# Fitting a minibinder to a SiaC family protein

How can a small protein cover greasy side chains while accommodating the charges scattered among them? That is the problem posed by a mostly helical site on our target, a SiaC family regulatory phosphoprotein domain-containing protein from Bacteroidota.

Target sequence: MMPVLYIEATKDTPRVIFDAEKNQFEITEKSLPEDAVGFFQPIFDWLNQYIDQPNPENTFIFYLDYFSTSTAKQLSKVFFLLEKLSEKAQVKIIWKYQAADLDMYNAGLRYQKMLDVDFEIEKV

Starting minibinder, 68 residues: MMTEEELERVRKAISRLEARLEFIREFNPDVYIPVKDGKLSNDEGVLLEDLKEYKEVLAKEEKKHDKQ

Backbone model:
């Protein structure tokens, strides 16, 4: 039985909710942490435990207004863990971006191209 | 002779490896990416060798299609 991972948003760090019982997996708002490695470590720990007995179907939503270069590196690690998860269960990644945000759209395309997982890019 | 479905999977693998290589080049040495056998690597040479192998398969199969 997986515990809920909940991290409340701050001005500079995102809201995170990974709740296997509700089948809700979201990272939202802004990601500019001073220590991106430290901020993301609980997320990696959660996913590494989750992969042992995942739900059969999983949709992970990423909707970030902004994120730093250090977050970009950590997100790649999250996505490769989700690709590994997709070997055992159905995984869909939804990358949301605001319609006028071409930079965020291009960031989504970049991740989509390098991943072997169902990765959808959704205009909001 | 490979089917069109098999060829498309090879093309997608090539595209994916090229995108991963670009990502490693931008963020090296801080980024590690899955390579053969499920291991993680930041070694550009490993990805380049994998890419070479896929490209050789594609070139061989396209030559067969062009001759037939």
């Amino acid at each position: 039985m997986m515990p809920v991972l909940y991290i409340e948003a701050t001005k500079d760090t995102p809201r995170v909710i990974f709740d296997a019982e509700k089948n809700q997996f979201e990272i939202t708002e802004k990601s500019l942490p001073e220590d991106a490695v430290g901020f993301f470590q609980p997320i990696f720990d959660w996913l590494n435990q989750y992969i042992d007995q995942p739900n059969p179907e999983n949709t992970f939503i990423f909707y970030l207004d902004y994120f730093s270069t250090s977050t970009a590196k950590q997100l790649s690690k999250v996505f490769f863990l989700l690709e590994k998860l997709s070997e055992k269960a159905q995984v869909k990644i939804i990358w949301k971006y605001q319609a006028a945000d071409l930079d965020m759209y291009n960031a989504g395309l970049r991740y989509q191209k390098m991943l072997d997982v169902d990765f959808e890019i959704e205009k909001v | 002779m490979m089917t069109e479905e098999e060829l498309e999977r090879v093309r997608k693998a090539i595209s994916r490896l090229e995108a991963r290589l670009e990502f490693i080049r931008e963020f090296n040495p801080d980024v590690y990416i899955p390579v053969k056998d499920g291991k993680l690597s930041n070694d550009e040479g490993v990805l380049l060798e994998d890419l070479k192998e896929y490209k050789e398969v594609l070139a061989k199969e396209e030559k067969k299609h062009d001759k037939q």

All structures and changes in binding here are computed, and none is confirmed by measurement. Each mutation is made in the working design, the best so far, and compared with it.

## The strands and a nearby loop

Problem: Does leucine 40 to valine make this a better binder?

Solution: Yes, a far better one, by prediction. In the binder's second strand, Leu40 has no steady target contact, whereas Val40 rests against target Phe80. The pose shifts: binder Arg20 gives up its salt bridge to target Glu83 and hydrogen bond to the Met114 backbone, and meets Phe80. Binder Phe27 reaches target Arg110 and trades packing against Lys73 for a hydrogen bond. Valine suits strands and may let the whole binder sit better. This becomes the working design.

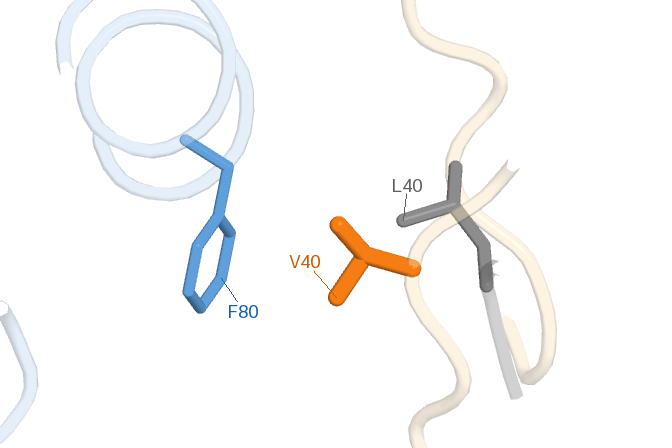
Leucine 40 to valine beside target Phe80, with the old side chain gray, the new one orange and target residues blue. Only one of the repeated predictions is pictured each time, with dashes for its possible hydrogen bonds; the text follows the consensus of the predictions, so the two can differ.

Problem: Would you estimate that valine 35 to methionine strengthens, weakens or preserves binding?

Solution: Weakens it greatly, by this estimate. Val35, in the binder's first strand, touches target Leu81, while methionine meets Lys84 instead. Binder Ile33 picks up Leu81, but the long, flexible replacement probably fits less well than compact valine.

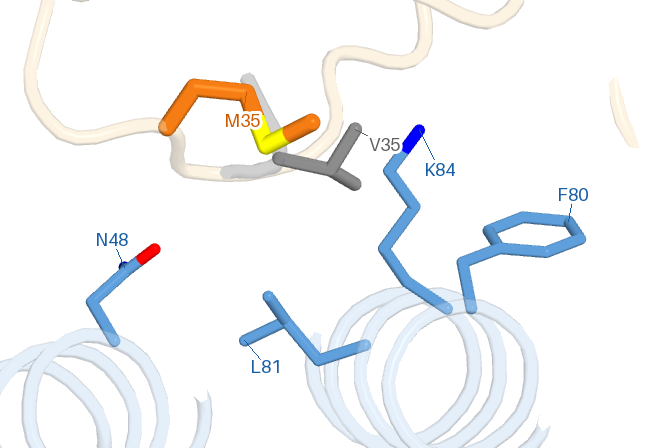
Valine 35 to methionine, with target Asn48, Phe80, Leu81 and Lys84.

Problem: In your view, does asparagine 28 to lysine make the binder stick better?

Solution: No, predicted binding is much worse. The backbone of binder loop residue Asn28 hydrogen-bonds to target Lys73, which the new lysine only grazes. Like charges may repel, or the loop may change shape.

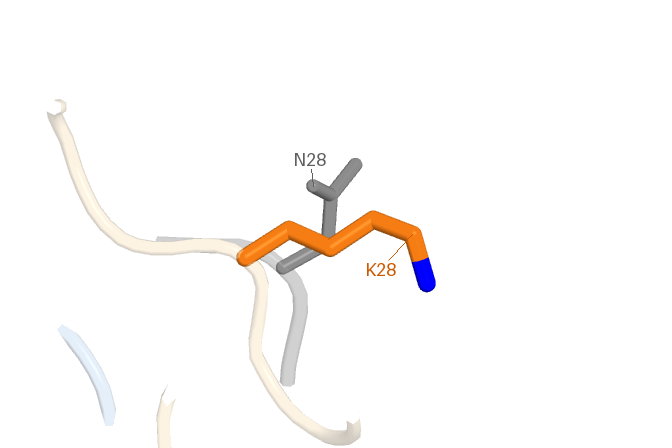
Asparagine 28 to lysine, with no target residue close enough to draw.

Problem: Is the valine 40 to lysine design worth synthesizing for tighter binding?

Solution: No, it is expected to bind far worse. Lysine loses valine's contact with target Phe80 and finds no lasting partner, although binder Asn42 now meets that ring. A compact nonpolar side chain seems to suit this spot better than leucine or lysine.

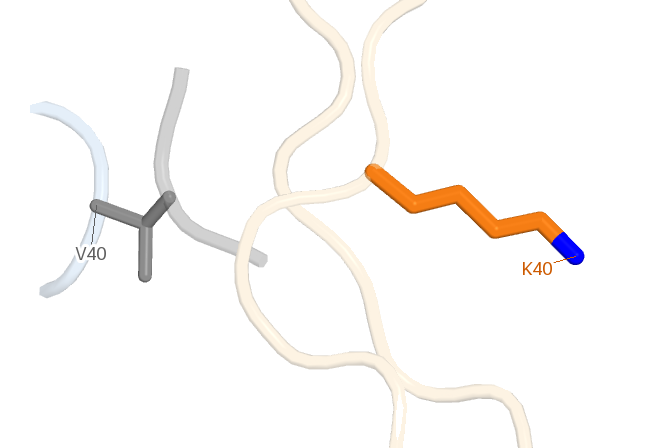
Valine 40 to lysine, with the old binder laid onto the new pose and no target residue close enough to draw.

## The first helix and first strand

Problem: Does arginine 16 to alanine improve the binder?

Solution: No, it is predicted to be far worse. Arg16, in the binder's first helix, lies against target Met114, Leu115 and Asp116, forming a salt bridge with the aspartate. Alanine keeps only Met114, suggesting that reach and charge matter here.

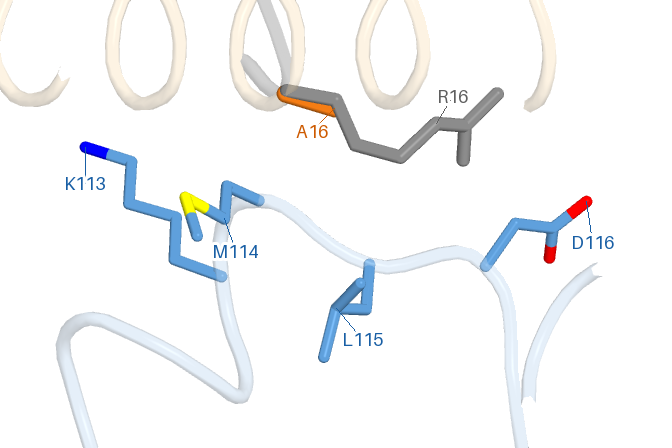
Arginine 16 to alanine, with target Lys113, Met114, Leu115 and Asp116.

Problem: What is your estimate for proline 34 to tryptophan: stronger, weaker or unchanged binding?

Solution: Much weaker, as modelled. Pro34, in the binder's first strand, only brushes target Leu81, and tryptophan adds just a glancing touch on Asn48. Elsewhere, binder Arg16 loses its salt bridge and Val40 leaves target Phe80, so the mutation may unsettle the wider interface.

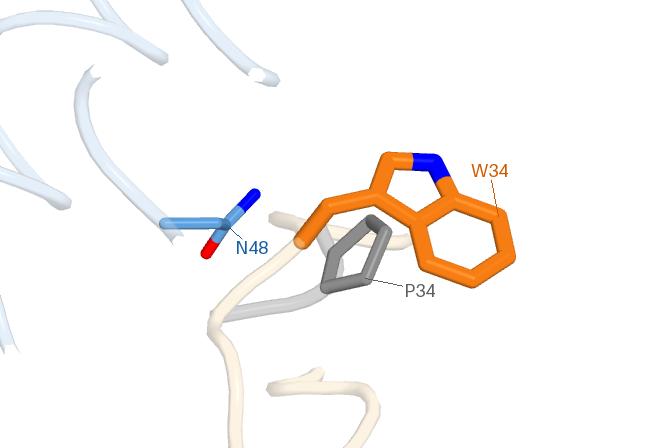
Proline 34 to tryptophan, with target Asn48.

Problem: Would you say phenylalanine 23 to isoleucine helps the binder stick?

Solution: No, computed binding is far worse. From the binder's first helix, Phe23 spans target Ser76, Arg110, Tyr111 and Met114. Isoleucine loses Ser76 and Tyr111. Being hydrophobic is apparently not enough where a broad, flat ring fits.

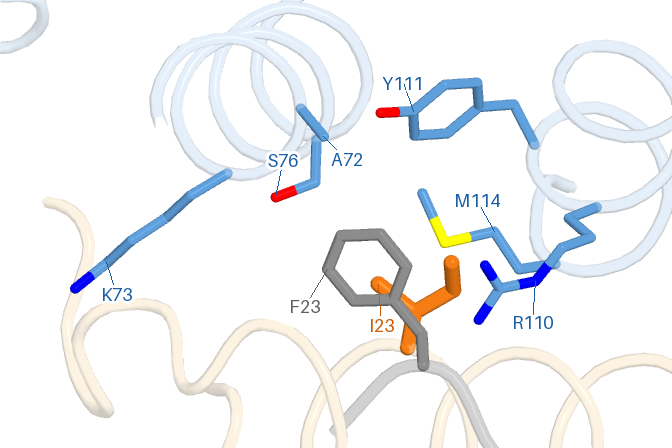
Phenylalanine 23 to isoleucine, with target residues including Ser76, Arg110, Tyr111 and Met114.

Problem: If tighter binding is the goal, is arginine 20 to tyrosine worth making?

Solution: No, the prediction is far worse. Binder Arg20 extends from the first helix to target Phe80 and Met114. An aromatic ring might seem a good match for them, but this design has no reliable modelled pose, so its contacts cannot explain the result.

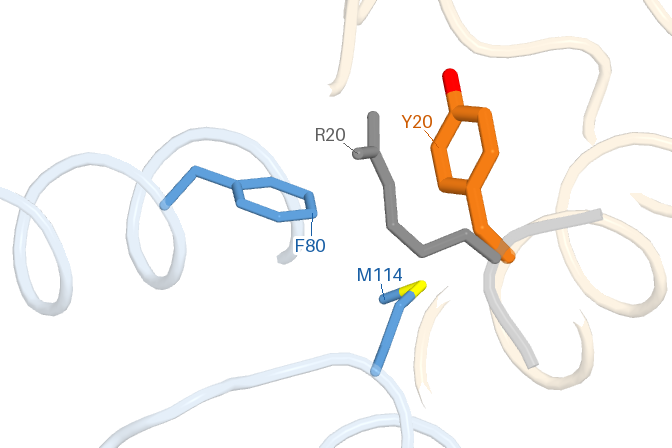
Arginine 20 to tyrosine, with target Phe80 and Met114.

Problem: Does proline 34 to threonine give a better binder?

Solution: No, a much worse one, by prediction. The faint touch on target Leu81 disappears, as does binder Asn28's hydrogen bond to target Lys73. Since proline hardly meets the target, its value may lie in restraining the binder's backbone.

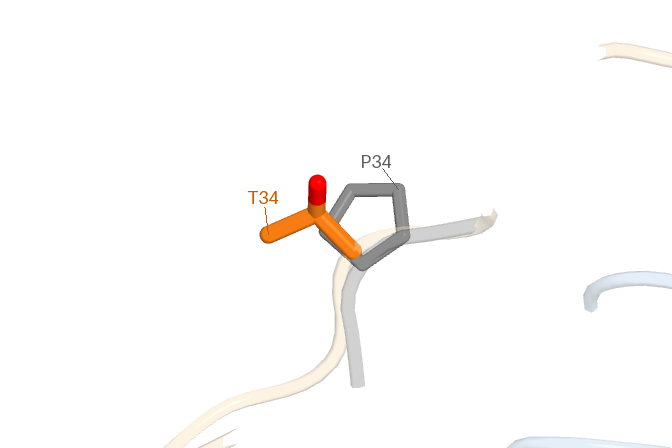
Proline 34 to threonine, with no target residue close enough to draw.

## The loops and the end of the first helix

Problem: Do you expect aspartate 30 to asparagine to strengthen, weaken or preserve binding?

Solution: It weakens sharply, by this estimate. Binder loop residue Asp30 forms a salt bridge with target Lys77. Asparagine is similar in size but neutral, which points to the lost charge, though there is no dependable pose to check this against.

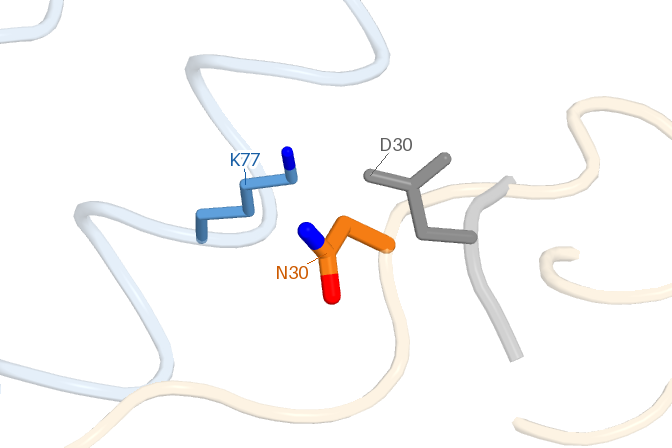
Aspartate 30 to asparagine, with target Lys77.

Problem: In your judgment, does phenylalanine 27 to serine improve the binder's grip?

Solution: No, predicted binding falls steeply. At the end of the binder's first helix, Phe27 nestles against target Thr69, Ala72 and Arg110. Serine keeps only the backbone hydrogen bond to Lys73, and binder Phe23 loses target Arg110 and Tyr111. The ring may both cover the target and support its neighbor.

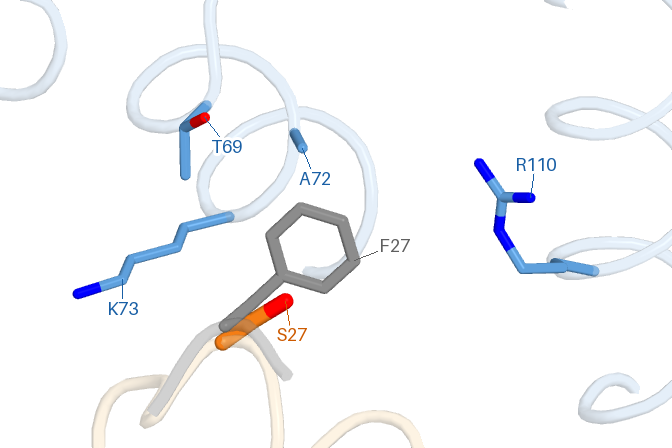
Phenylalanine 27 to serine, with target Thr69, Ala72, Lys73 and Arg110.

Problem: Would you synthesize the lysine 36 to valine design for tighter binding?

Solution: No, it is expected to bind much worse. Binder loop residue Lys36 touches target Ile51 and pairs with Asp52. Valine retains the nonpolar contact but cannot form the salt bridge, the likely cause of the loss.

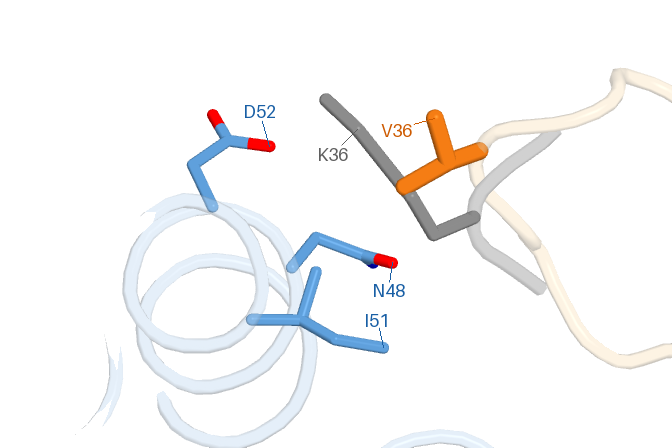
Lysine 36 to valine, with target Asn48, Ile51 and Asp52.

## Along the strand and helix

Problem: Does proline 34 to serine make a better binder?

Solution: No, a far worse one, as computed. Serine skims target Asn48 instead of Leu81, while binder Asn28 loses its hydrogen bond and binder Ile33 leaves target Phe80. Small and bulky replacements both fare badly, consistent with a shaping role for proline.

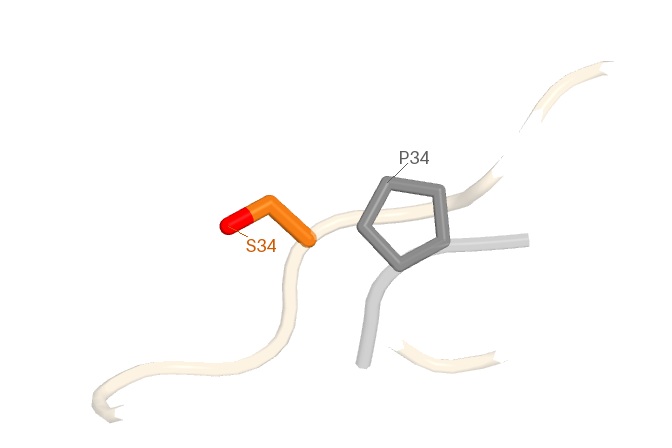
Proline 34 to serine, with no target residue close enough to draw.

Problem: By your best estimate, does arginine 16 to asparagine strengthen, weaken or preserve binding?

Solution: Weakens it, by prediction. Asparagine hydrogen-bonds to the backbone of target Lys113 and Leu115, but gives up arginine's packing and its salt bridge to Asp116. The new bonds may partly compensate, since the drop is smaller than with alanine.

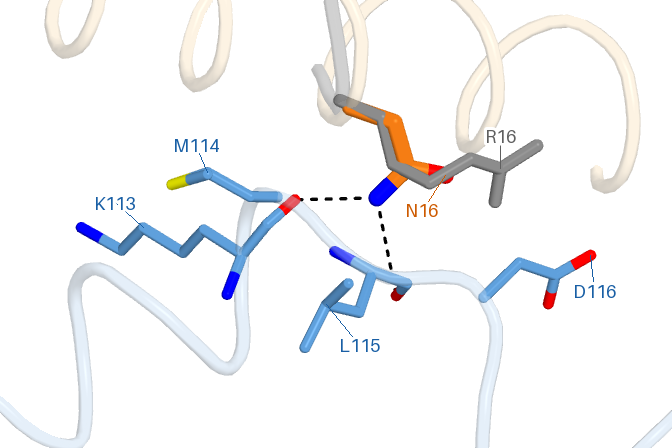
Arginine 16 to asparagine, with target Lys113, Met114, Leu115 and Asp116.

Problem: Do you think proline 34 to leucine makes the binder stick better?

Solution: No, modelled binding is far worse. Leucine might be expected to build on proline's light contact with target Leu81, but no trustworthy pose emerges. Lost backbone restraint remains a plausible reason.

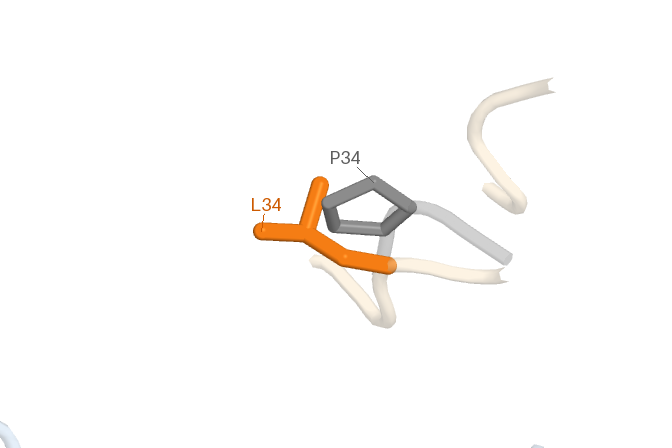
Proline 34 to leucine, with no target residue close enough to draw.

Problem: Is isoleucine 33 to valine worth synthesizing for tighter binding?

Solution: Yes, likely so, as predicted binding improves. In the binder's first strand, Ile33 touches target Lys77 and Phe80, while the shorter valine touches only Lys77. The contacts do not explain the gain, though trimming a methyl group might ease crowding. This becomes the working design, with Val40 retained.

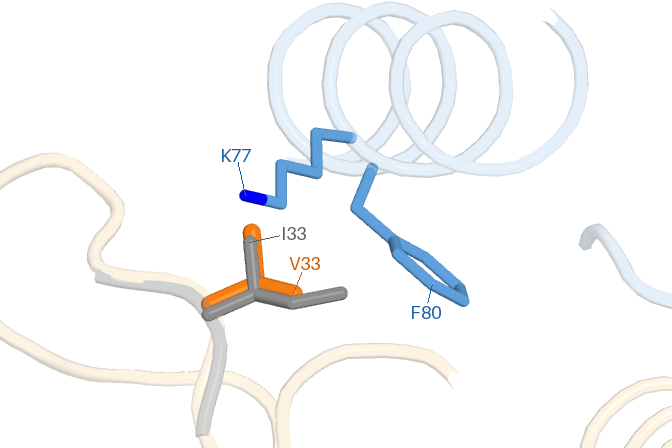
Isoleucine 33 to valine, with target Lys77 and Phe80.

Problem: Does phenylalanine 27 to proline improve this binder?

Solution: No, it is predicted to be far worse. Proline removes the ring that covers target Thr69, Ala72 and Arg110, and may distort the binder's helix. The pose is too uncertain to tell which matters more.

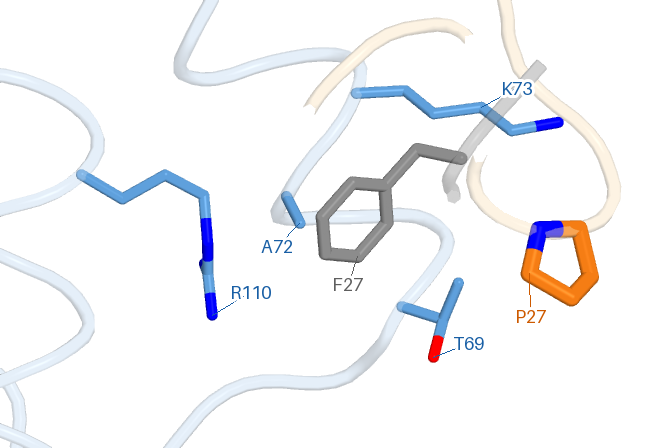
Phenylalanine 27 to proline, laid onto the earlier design's pose, with target Thr69, Ala72, Lys73 and Arg110.

## The whole interface

The best design combines leucine 40 to valine with isoleucine 33 to valine. Its interface is confidently modelled, and it is predicted to bind far better than the start.

Final sequence: MMTEEELERVRKAISRLEARLEFIREFNPDVYVPVKDGKVSNDEGVLLEDLKEYKEVLAKEEKKHDKQ

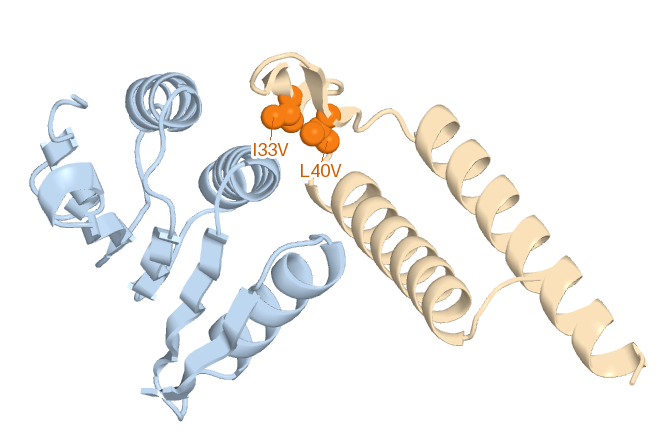
The final complex, with the target pale blue, the binder pale orange and the side chains changed from the start as orange spheres.

The predictions favor aromatic rings at binder positions 23 and 27, covering the target around Ala72, Arg110, Tyr111 and Met114. On the strands they favor compact valines: Val40 against target Phe80, Val35 against Leu81 and Lys84, and Val33 against Lys77. Complementary charges surround this packing, with binder Arg16, Asp30 and Lys36 meeting target Asp116, Lys77 and Asp52, respectively. They also favor keeping binder Arg20 against target Phe80 and Met114, Asn28 beside target Lys73, and Pro34, probably for its shape.

The predictions argue against removing those rings or charges, lengthening the valines, or replacing the proline because it looks idle. Nor do they reward every added bond: binder Arg20's salt bridge to target Glu83 returns in several designs that fare far worse, and the best design does without it.